# Nanobody edits at a helix-and-loop site on a Guelinviridae amidase

A lysine at the end of a helix, with two tryptophans nearby, marked the site on the target, an N-acetylmuramoyl-L-alanine amidase from Guelinviridae. The binder was a 123-residue nanobody. All structures and changes in binding described here were computed, and none was measured at the bench.

Target sequence: MKIIQSNIHFNGNKAGGNNPKEIIVHHSEHSTANVYDIDRWHKDKGWCGIGYHYFIDKQGNIYTGRPEDWTGAHCIDHNTKSIGICLQGRLQTEKVTDPQYKALLWLIQDIKNRRGNMPVYGHKELNSTDCPGNLDLDKLRRDLNNEVVDTNDDEYRENATVVNVSSYLNVRSKPSDEIIGKLFPNERLQVNWVDSDYLGWYYVTYRVNGTNKLKNGYVSAKYIKKD

Starting nanobody: QVQLQESGGGLVQAGGSLRLSCAASERTFSIDDIGWFRQAPGREREFLAQIFVKSGSTYYAESVKDRTTISRDNAKNTVYLEMNNLNADDTGIYFCAANAGPFSISPKGWDYWGQGTQVTVSS

This is the structural model for those sequences.
């Protein structure tokens, strides 16, 4: 996953003003509008440009909007203390796509890794709106806590082995944090392409022993041998 | 305080056209968007079109954009909706609405509403 620089020009001088303490998820209400369409519409309202900090299209591409330290224009009473993420689509009448949802999970985790843990809300939980439609916000929050709900995922591919442990390896919610699971010697797992190894940690997907449940978490890279 | 008054409804023949007016009060300058919704019998309000007050740009629902025009007369503080090639499915109450917040096509995202004007399309 990577973040694409949109290179949007913002009208006027808008540096600063935001101290993010929460993440707020939106939808665009438009099935095909891209990040530049949203920017144009927000400029049509007289704003300096797109009010969200990020935009995720249906293919799972992540685009920048406003810089994260800039005051947003996406959620009344929350614009100086939040990061706004907009999903392409009208989620009352269509579902978030699998690539789009995967990108959303990744982006939220990237923000939390840089800024610390923070609550995640949908727009309708904070203001009087239907945004972000029928997106399951409770499931989103569960998935962000590394609960994996489906073993029919054709994308699960074991590519690494737990090594050099005598009893078990702790799986953590984020590097050097809460223990959420255990892996045992010689257990097979998937090392993901999340770029967490600069901290000496891999983001992994593993099968919970004795179940069909997949779970995500962080493990010390010291105890993992990739194939 | 924003007040909105629709006019121009009535009976229209199938294949005909409508032109609705929405007169907006000049008592407040906090309005970003003025738009039109309609409500068919037994259905929820449906977004049709809006104009961005500051820029004059327009946005249309996909279902009606080929036959619908929204426009304004700044001197009269009036927004117009024209719709052509009417059919029975266009029967309903047409509402003018105004929004001072984020762009939305959901009725719940609009702050101010007129009383509505009935349009009936006969065959």
């Amino acid at each position: 996953m990577k973040i694409i620089q949109s290179n949007i020009h913002f009208n006027g001088n808008k540096a600063g003003g935001n101290n993010p303490k929460e993440i707020i998820v939106h939808h665009s209400e438009h099935s095909t509008a891209n990040v530049y369409d949203i920017d144009r519409w927000h400029k049509d309202k007289g704003w300096c440009g797109i009010g969200y900090h990020y935009f995720i299209d249906k293919q799972g591409n992540i685009y920048t909007g406003r810089p994260e330290d800039w005051t947003g224009a996406h959620c009344i009473d929350h614009n100086t203390k939040s990061i706004g993420i907009c999903l392409q689509g009208r989620l009352q009448t269509e579902k978030v796509t699998d690539p789009q949802y995967k990108a959303l999970l990744w982006l939220i985790q990237d923000i939390k890794n840089r800024r610390g843990n923070m609550p995640v809300y949908g727009h309708k939980e904070l203001n009087s709106t239907d945004c972000p439609g029928n997106l399951d916000l409770d499931k989103l929050r569960r998935d962000l806590n590394n609960e994996v709900v489906d073993t029919n995922d054709d994308e699960y591919r074991e590519n690494a082995t737990v090594v050099n442990v005598s009893s078990y390896l702790n799986v953590r919610s984020k590097p050097s944090d809460e223990i959420i699971g255990k892996l045992f010697p010689n257990e097979r797992l998937q090392v993901n392409w999340v770029d967490s190894d600069y901290l000496g940690w891999y983001y992994v997907t593993y099968r919970v022993n004795g179940t069909n449940k997949l779970k995500n978490g962080y493990v010390s890279a010291k105890y993992i041998k990739k194939d | 305080q924003v007040q909105l008054q629709e006019s121009g409804g009535g009976l229209v023949q199938a294949g005909g056209s409508l032109r609705l007016s929405c007169a907006a009060s000049e008592r407040t300058f906090s309005i970003d968007d003025i738009g039109w919704f309609r409500q068919a019998p037994g259905r929820e309000r449906e977004f049709l079109a809006q104009i961005f007050v500051k820029s004059g740009s327009t946005y249309y629902a996909e279902s009606v954009k080929d036959r619908t025009t929204i426009s304004r007369d700044n001197a009269k503080n009036t927004v117009y909706l024209e719709m052509n090639n009417l059919n029975a499915d266009d029967t309903g109450i047409y509402f003018c609405a105004a929004n001072a917040g984020p762009f939305s096509i959901s009725p719940k995202g609009w702050d101010y509403w007129g009383q509505g004007t009935q349009v009936t399309v006969s065959s």

Residues were numbered sequentially along each chain, without an antibody scheme. At the start, binder Asp33 in CDR1 formed a salt bridge with that lysine, target Lys45. CDR2 lay against target Trp41 and Asp44 on the same helix, while CDR3 reached the target loops bearing Glu29 and Asp130. Each mutant was built from and compared with the reference, the best design up to that point.

## 1. D32Y and D111N

Together, D32Y and D111N were expected to enhance affinity, and both were carried forward. Binder Asp32 had grazed target Lys45 and Trp47, whereas Tyr32 made no lasting contact, nor did either residue at position 111. Nearby, binder Asp33 and Val53 settled against target Lys45, and binder Lys54 gained a main-chain hydrogen bond with target Asp44, although binder Ser57 lost its bond to that residue. Each edit removed a negative charge, but their contributions could not be separated.

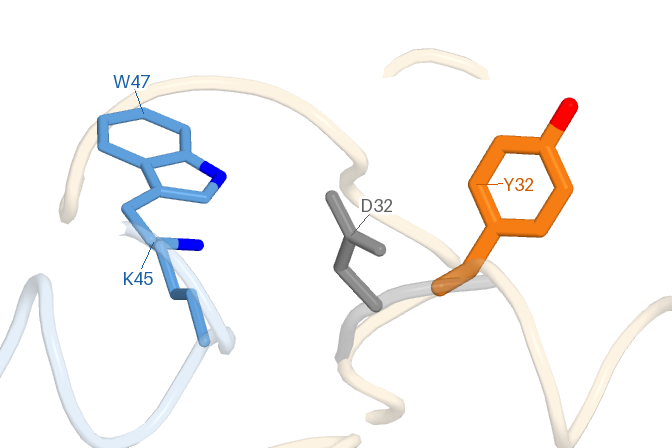
Binder edit D32Y, with the old side chain in gray, the new one in orange, and target Lys45 and Trp47 in blue. Here and below, any dashes link polar atoms that lie close in one sampled model; the discussion ignores those that don't recur across predictions.

## 2. S57Y and S106H

The mutant with S57Y and S106H was far less likely to bind, by the model. Binder Ser106 had hydrogen-bonded to target Glu29 and Gln92, while binder Ser57 only brushed target Asp44. The mutant could not be placed reliably, so crowding by the two new rings remained only a possible explanation.

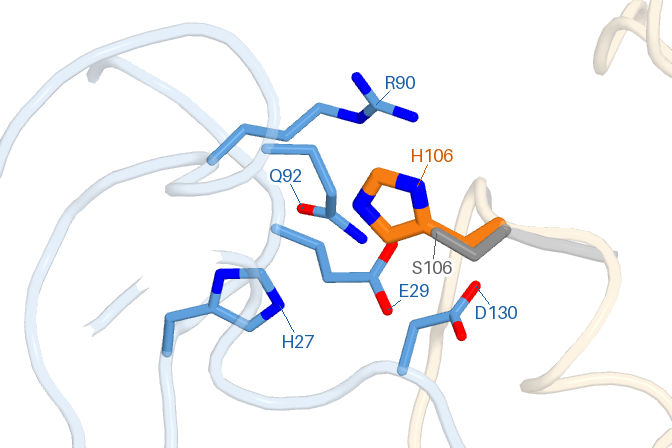
S106H overlaid on the reference pose, near target Glu29, Gln92 and Asp130.

## 3. S104R

S104R was expected to enhance affinity greatly and entered the reference. Binder Ser104 had hydrogen-bonded to target Glu29. The longer arginine lay against target Glu29 and Cys131 and bonded to the backbone of target His27. Next door, binder Phe103 gained a main-chain hydrogen bond to target His30. Greater reach, and a positive charge beside a glutamate, plausibly helped in this background.

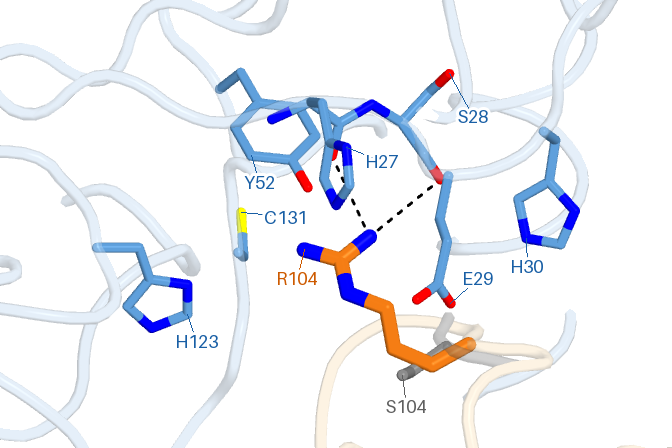
S104R among target His27, Glu29, His30 and Cys131.

## 4. Y32D

Reverting to aspartate with Y32D made binding far less likely, by the model, and left no dependable pose. Binder Tyr32 had held no steady contact with the target, so the contacts did not explain the loss.

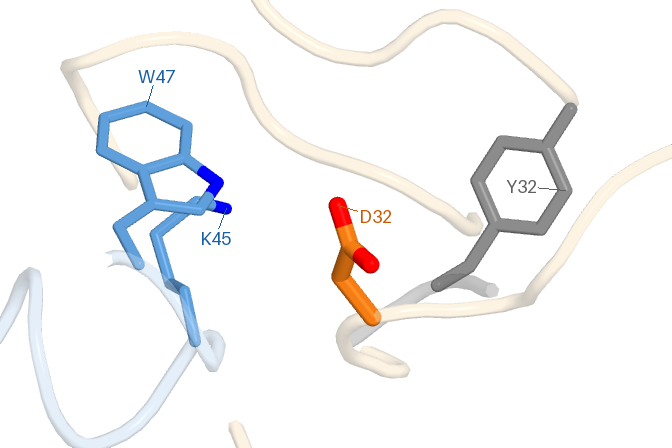
Y32D beside target Lys45 and Trp47.

## 5. V53W, K54S, G101W and R104Y

Combining V53W, K54S, G101W and R104Y was expected to reduce affinity sharply. Binder Val53, Lys54 and Gly101 had all met target Lys45, the glycine through a backbone hydrogen bond, and binder Arg104 had reached target His27. Two tryptophans may have overfilled the space around the target lysine, but no credible complex emerged to confirm this.

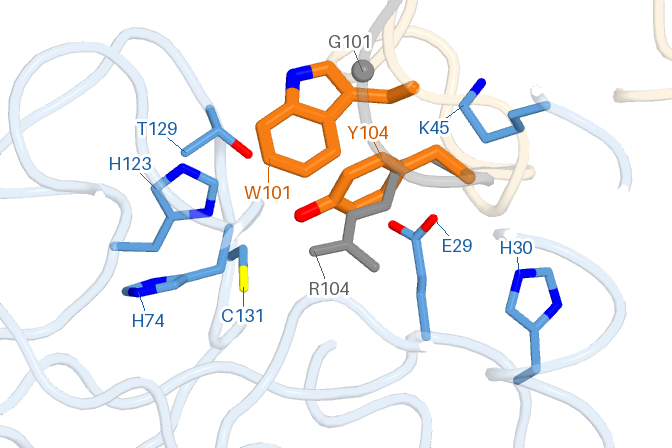
R104Y and G101W superimposed on the reference pose, with target Glu29, Lys45, His74 and Cys131.

## 6. K54R, N99E, P102F and R104S

With K54R, N99E, P102F and R104S, the nanobody was much less likely to bind, by the model. Binder Glu99 gained a salt bridge with target Lys45, and binder Phe102 extended the proline's contact with target Trp47 to His74 and Ile76. However, binder Ser104 traded the arginine's contacts for a bond to target Glu29, and the binder lost main-chain hydrogen bonds at positions 54, 55 and 103. The new side-chain contacts apparently did not offset the other changes.

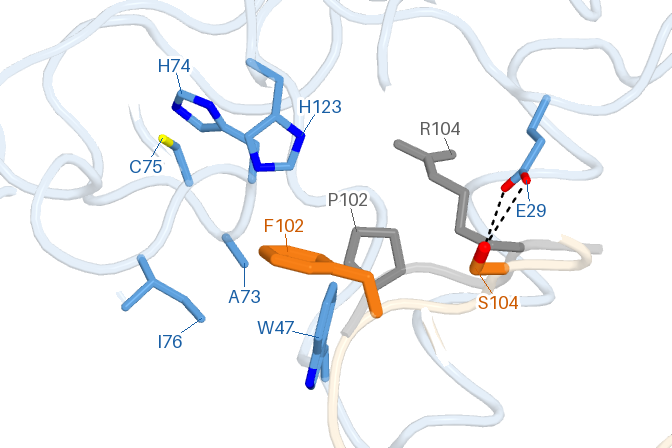
P102F and R104S with target Glu29, Trp47, His74 and Ile76.

## 7. Y32D and K54R

The pair Y32D and K54R was expected to reduce affinity. Binder position 32 had no stable contact before or after, and Arg54 kept the lysine's contacts with target Asp44, Lys45 and Gly46. The one visible loss was the packing of binder Phe52 against target Lys45, which may have contributed.

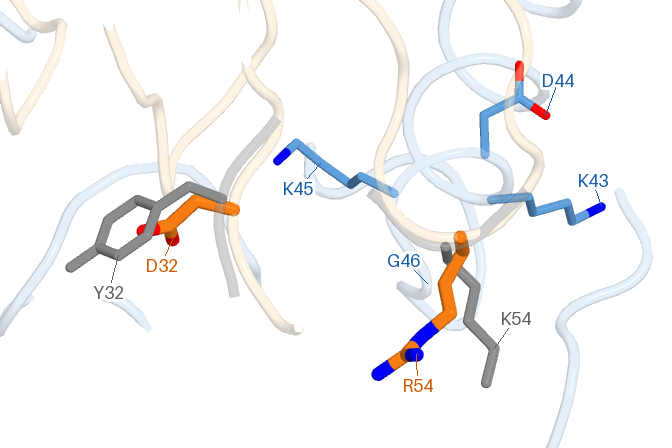
K54R and Y32D near target Asp44, Lys45 and Gly46.

## 8. S57G, N99E, R104S and N111A

For S57G, N99E, R104S and N111A, the model indicated a much lower likelihood of binding. Binder Gly57, Glu99 and Ala111 did not engage the target, so the glutamate's earlier salt bridge did not recur. Binder Ser104 again bonded to target Glu29 in place of the arginine's wider contacts, and binder Phe103 lost its hold on target His30. A loosened CDR3 was a plausible cause, though no edit was isolated.

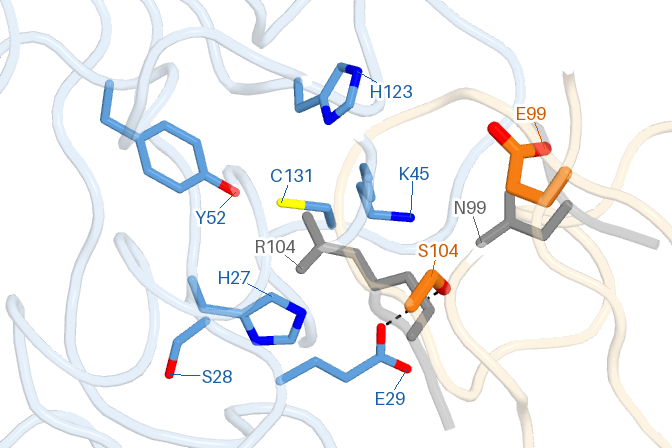
R104S and N99E with target His27, Glu29, Lys45 and Cys131.

## 9. S106N

S106N alone was expected to reduce affinity severely. Binder Ser106 had hydrogen-bonded to target Asp130 and, through its backbone, to target Glu29. With asparagine, the model found no convincing arrangement. Because asparagine is also polar, the result suggested that this position depended on serine's small size or hydroxyl geometry.

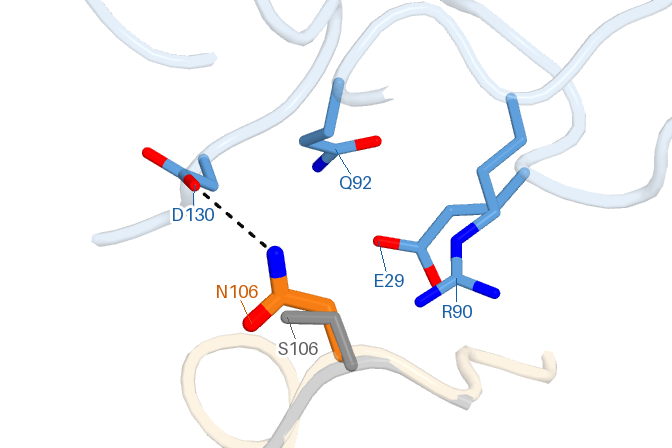
S106N among target Glu29, Arg90, Gln92 and Asp130.

## 10. K54R

On its own, K54R left the nanobody far less likely to bind, by the model. Binder Arg54 retained the positive charge, the main-chain bond with target Asp44 and the packing against target Lys45 and Gly46. The contacts accounted neither for the drop nor for its being milder in combination with Y32D.

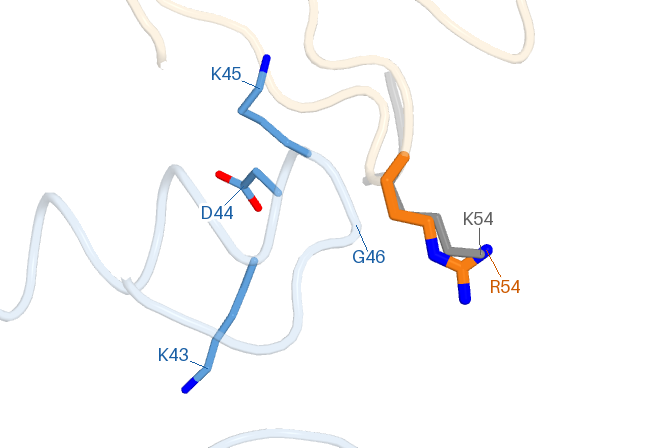
K54R beside target Lys43, Asp44, Lys45 and Gly46.

## 11. S57Y, Y59F, F103Q and R104S

The edits S57Y, Y59F, F103Q and R104S brought a large reduction in expected affinity. Binder Tyr59 and Phe103 had both rested on target Trp41, and glutamine removed one of those aromatic partners. The mutant also gave up binder Arg104 and enlarged position 57, which had sat near target Asp44. It yielded no trustworthy pose, and the responsible edit remained unknown.

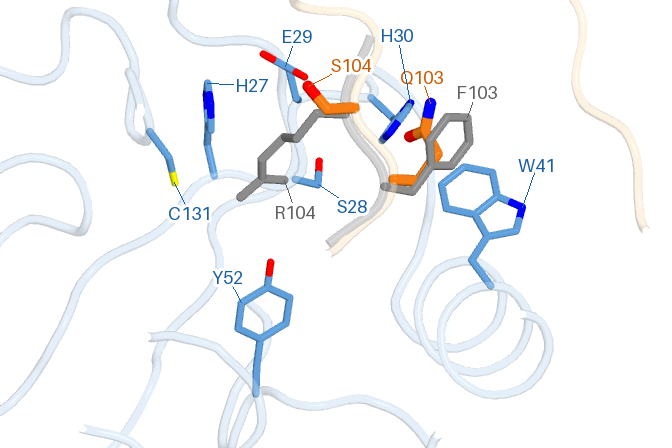
R104S and F103Q laid over the reference pose, with target Glu29, His30 and Trp41.

## 12. F29S, Y32D, N99Q and R104S

The mutant with F29S, Y32D, N99Q and R104S was more likely to bind, by the model, and became the reference. Binder Asp32, unlike the tyrosine, lay against target Lys45 and Trp47 and hydrogen-bonded to the latter. Binder Ser104 exchanged the arginine's contacts for a bond to target Glu29, while binder Ser57 and Tyr59 regained bonds to target Asp44 and His30, respectively. Main-chain bonds from binder Lys54 and Phe103 were lost.

Binder position 29 stayed off the interface, and Gln99, like the asparagine, only skimmed target Lys45. Yet Y32D and R104S had previously appeared only in mutants that fared worse. F29S, N99Q or both may therefore have reshaped the loops to suit the restored residues.

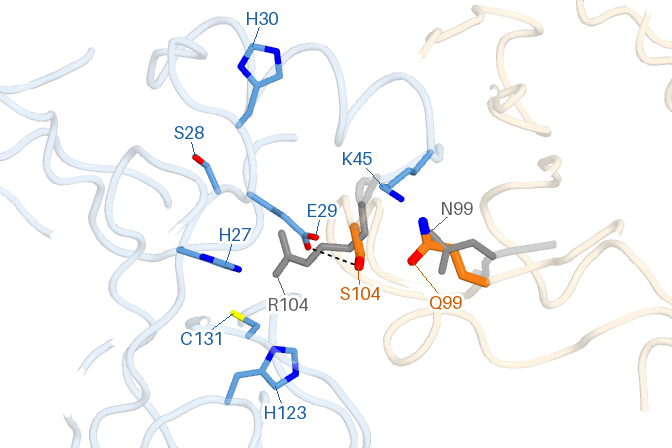
R104S and N99Q with target His27, Glu29, His30 and Lys45.

## 13. D32W, S106H, K108E and G109S

Introducing D32W, S106H, K108E and G109S was expected to reduce affinity greatly, and the binding mode became uncertain. The edits replaced binder Asp32, which had bonded to target Trp47, and binder Ser106, which had bonded to target Glu29 and Gln92. Binder Gly109 had scarcely met target Ser128, but binder Lys108 had lain along target Thr129 and Asp130, where a glutamate might have been repelled.

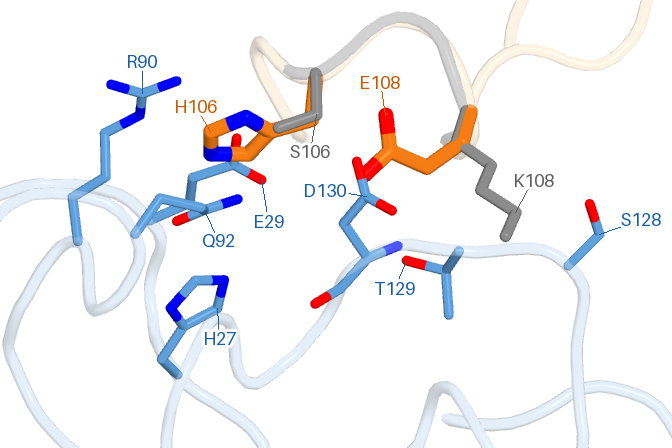
S106H and K108E overlaid on the reference pose, near target Glu29, Gln92, Thr129 and Asp130.

## 14. D33L and S106H

D33L with S106H made binding much less likely, by the model, which could not settle on a pose. Leucine could not replace the salt bridge from binder Asp33 to target Lys45, and histidine may have been too large for the serine's place beside target Glu29 and Gln92. Either edit could have caused the loss.

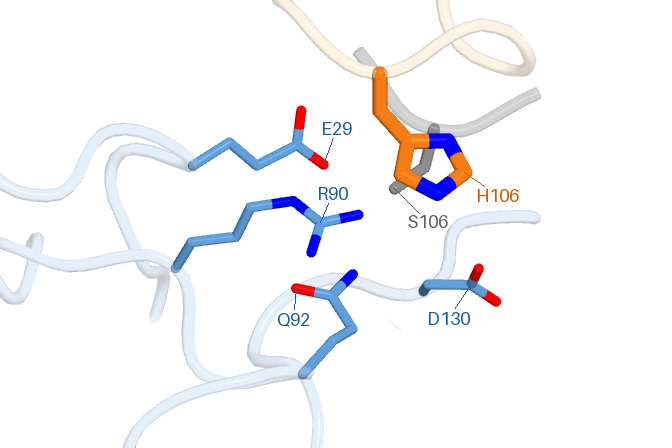
S106H with target Glu29, Arg90, Gln92 and Asp130.

## 15. Y59F and P102L

After Y59F and P102L, expected affinity fell steeply. Binder Phe59 still touched target His30 and Trp41 but lacked the hydroxyl that had bonded to the histidine. Binder Leu102 kept the proline's contact with target His74 and exchanged target Trp47 for His123. Further along CDR3, Ser106 lost its backbone bond to target Glu29, suggesting that the loop had shifted.

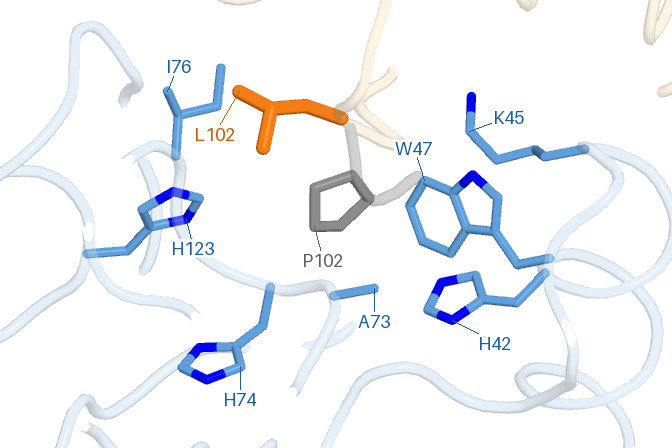
P102L among target Trp47, His74 and His123.

## 16. D33E, F52L, K54S and K108R

The set D33E, F52L, K54S and K108R was far less likely to bind, by the model, and gave no well-defined complex. Binder Asp33, Phe52 and Lys54 had surrounded target Lys45, with the phenylalanine also covering target Trp41 and Asp44. Binder Lys108 had met target Thr129 and Asp130. D33E and K108R conserved charge and F52L conserved hydrophobicity, so altered shapes or the loss of binder Lys54 may have been responsible.

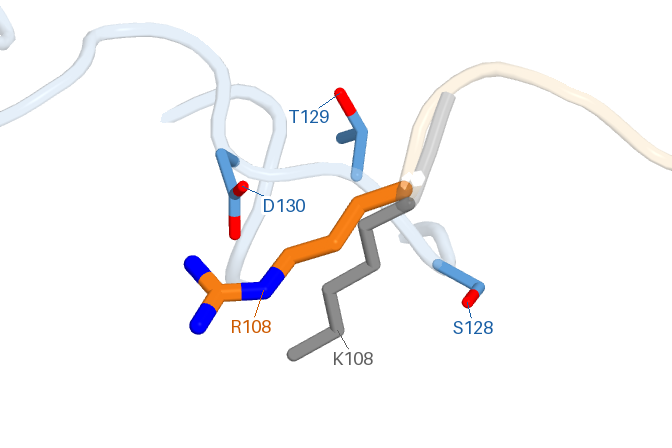
K108R superimposed on the reference pose, beside target Ser128, Thr129 and Asp130.

## 17. P102L

By itself, P102L was expected to reduce affinity greatly. Binder Leu102 kept the proline's contacts with target Trp47 and His74 and added target Tyr52, while binder Lys108 gained a salt bridge with target Asp130. These gains did not explain the outcome. Proline restricts the backbone and may have held CDR3 in shape, an inference consistent with the earlier leucine and phenylalanine mutants.

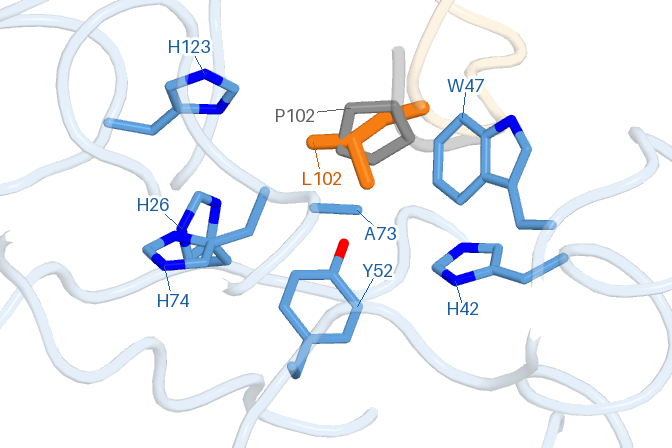
P102L with target Trp47, Tyr52 and His74.

## The final design and what the predictions favored

Mutant 12 was the best design overall and, by the model, far more likely to bind than the start. Because binder positions 32 and 104 had reverted, its net edits were F29S, N99Q and D111N. None made a substantial contact in the confidently predicted interface, so their effect was probably indirect.

Final nanobody: QVQLQESGGGLVQAGGSLRLSCAASERTSSIDDIGWFRQAPGREREFLAQIFVKSGSTYYAESVKDRTTISRDNAKNTVYLEMNNLNADDTGIYFCAAQAGPFSISPKGWNYWGQGTQVTVSS

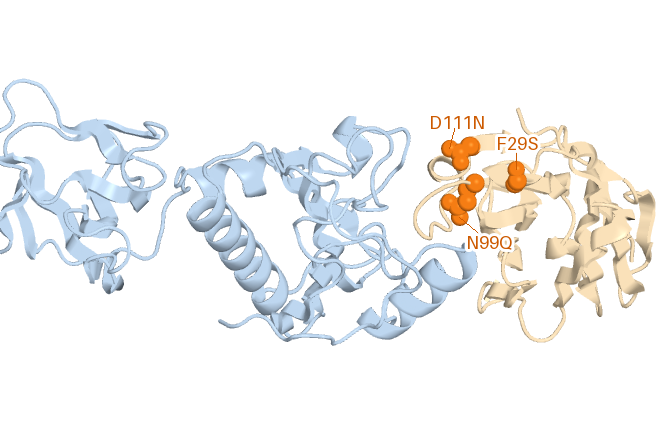
The whole final complex, with the target in pale blue, the binder in pale orange and side chains that differ from the start as orange spheres.

At the target helix, the predictions favored designs that surrounded Lys45 with an aspartate at binder position 33, a phenylalanine at 52, a lysine at 54 and a glycine backbone at 101. Serines at binder positions 55 and 57 bonded to target Asp44. Aromatic rings at binder positions 59 and 103 covered target Trp41, with the Tyr59 hydroxyl reaching target His30. Most of these residues were never edited singly, so their individual importance remained uncertain.

At the target loops, the predictions favored binder Pro102 against target Trp47 and His74, hydrogen bonds from binder residues 104 to 106 to target Glu29, and binder Lys108 beside target Asp130. The choice of aspartate or tyrosine at binder position 32, and of serine or arginine at 104, appeared to depend on the surrounding sequence. The clearest edits to avoid were K54R, P102L and S106N. Each sharply reduced predicted affinity on its own, despite conserving charge, adding contacts or retaining polarity, respectively.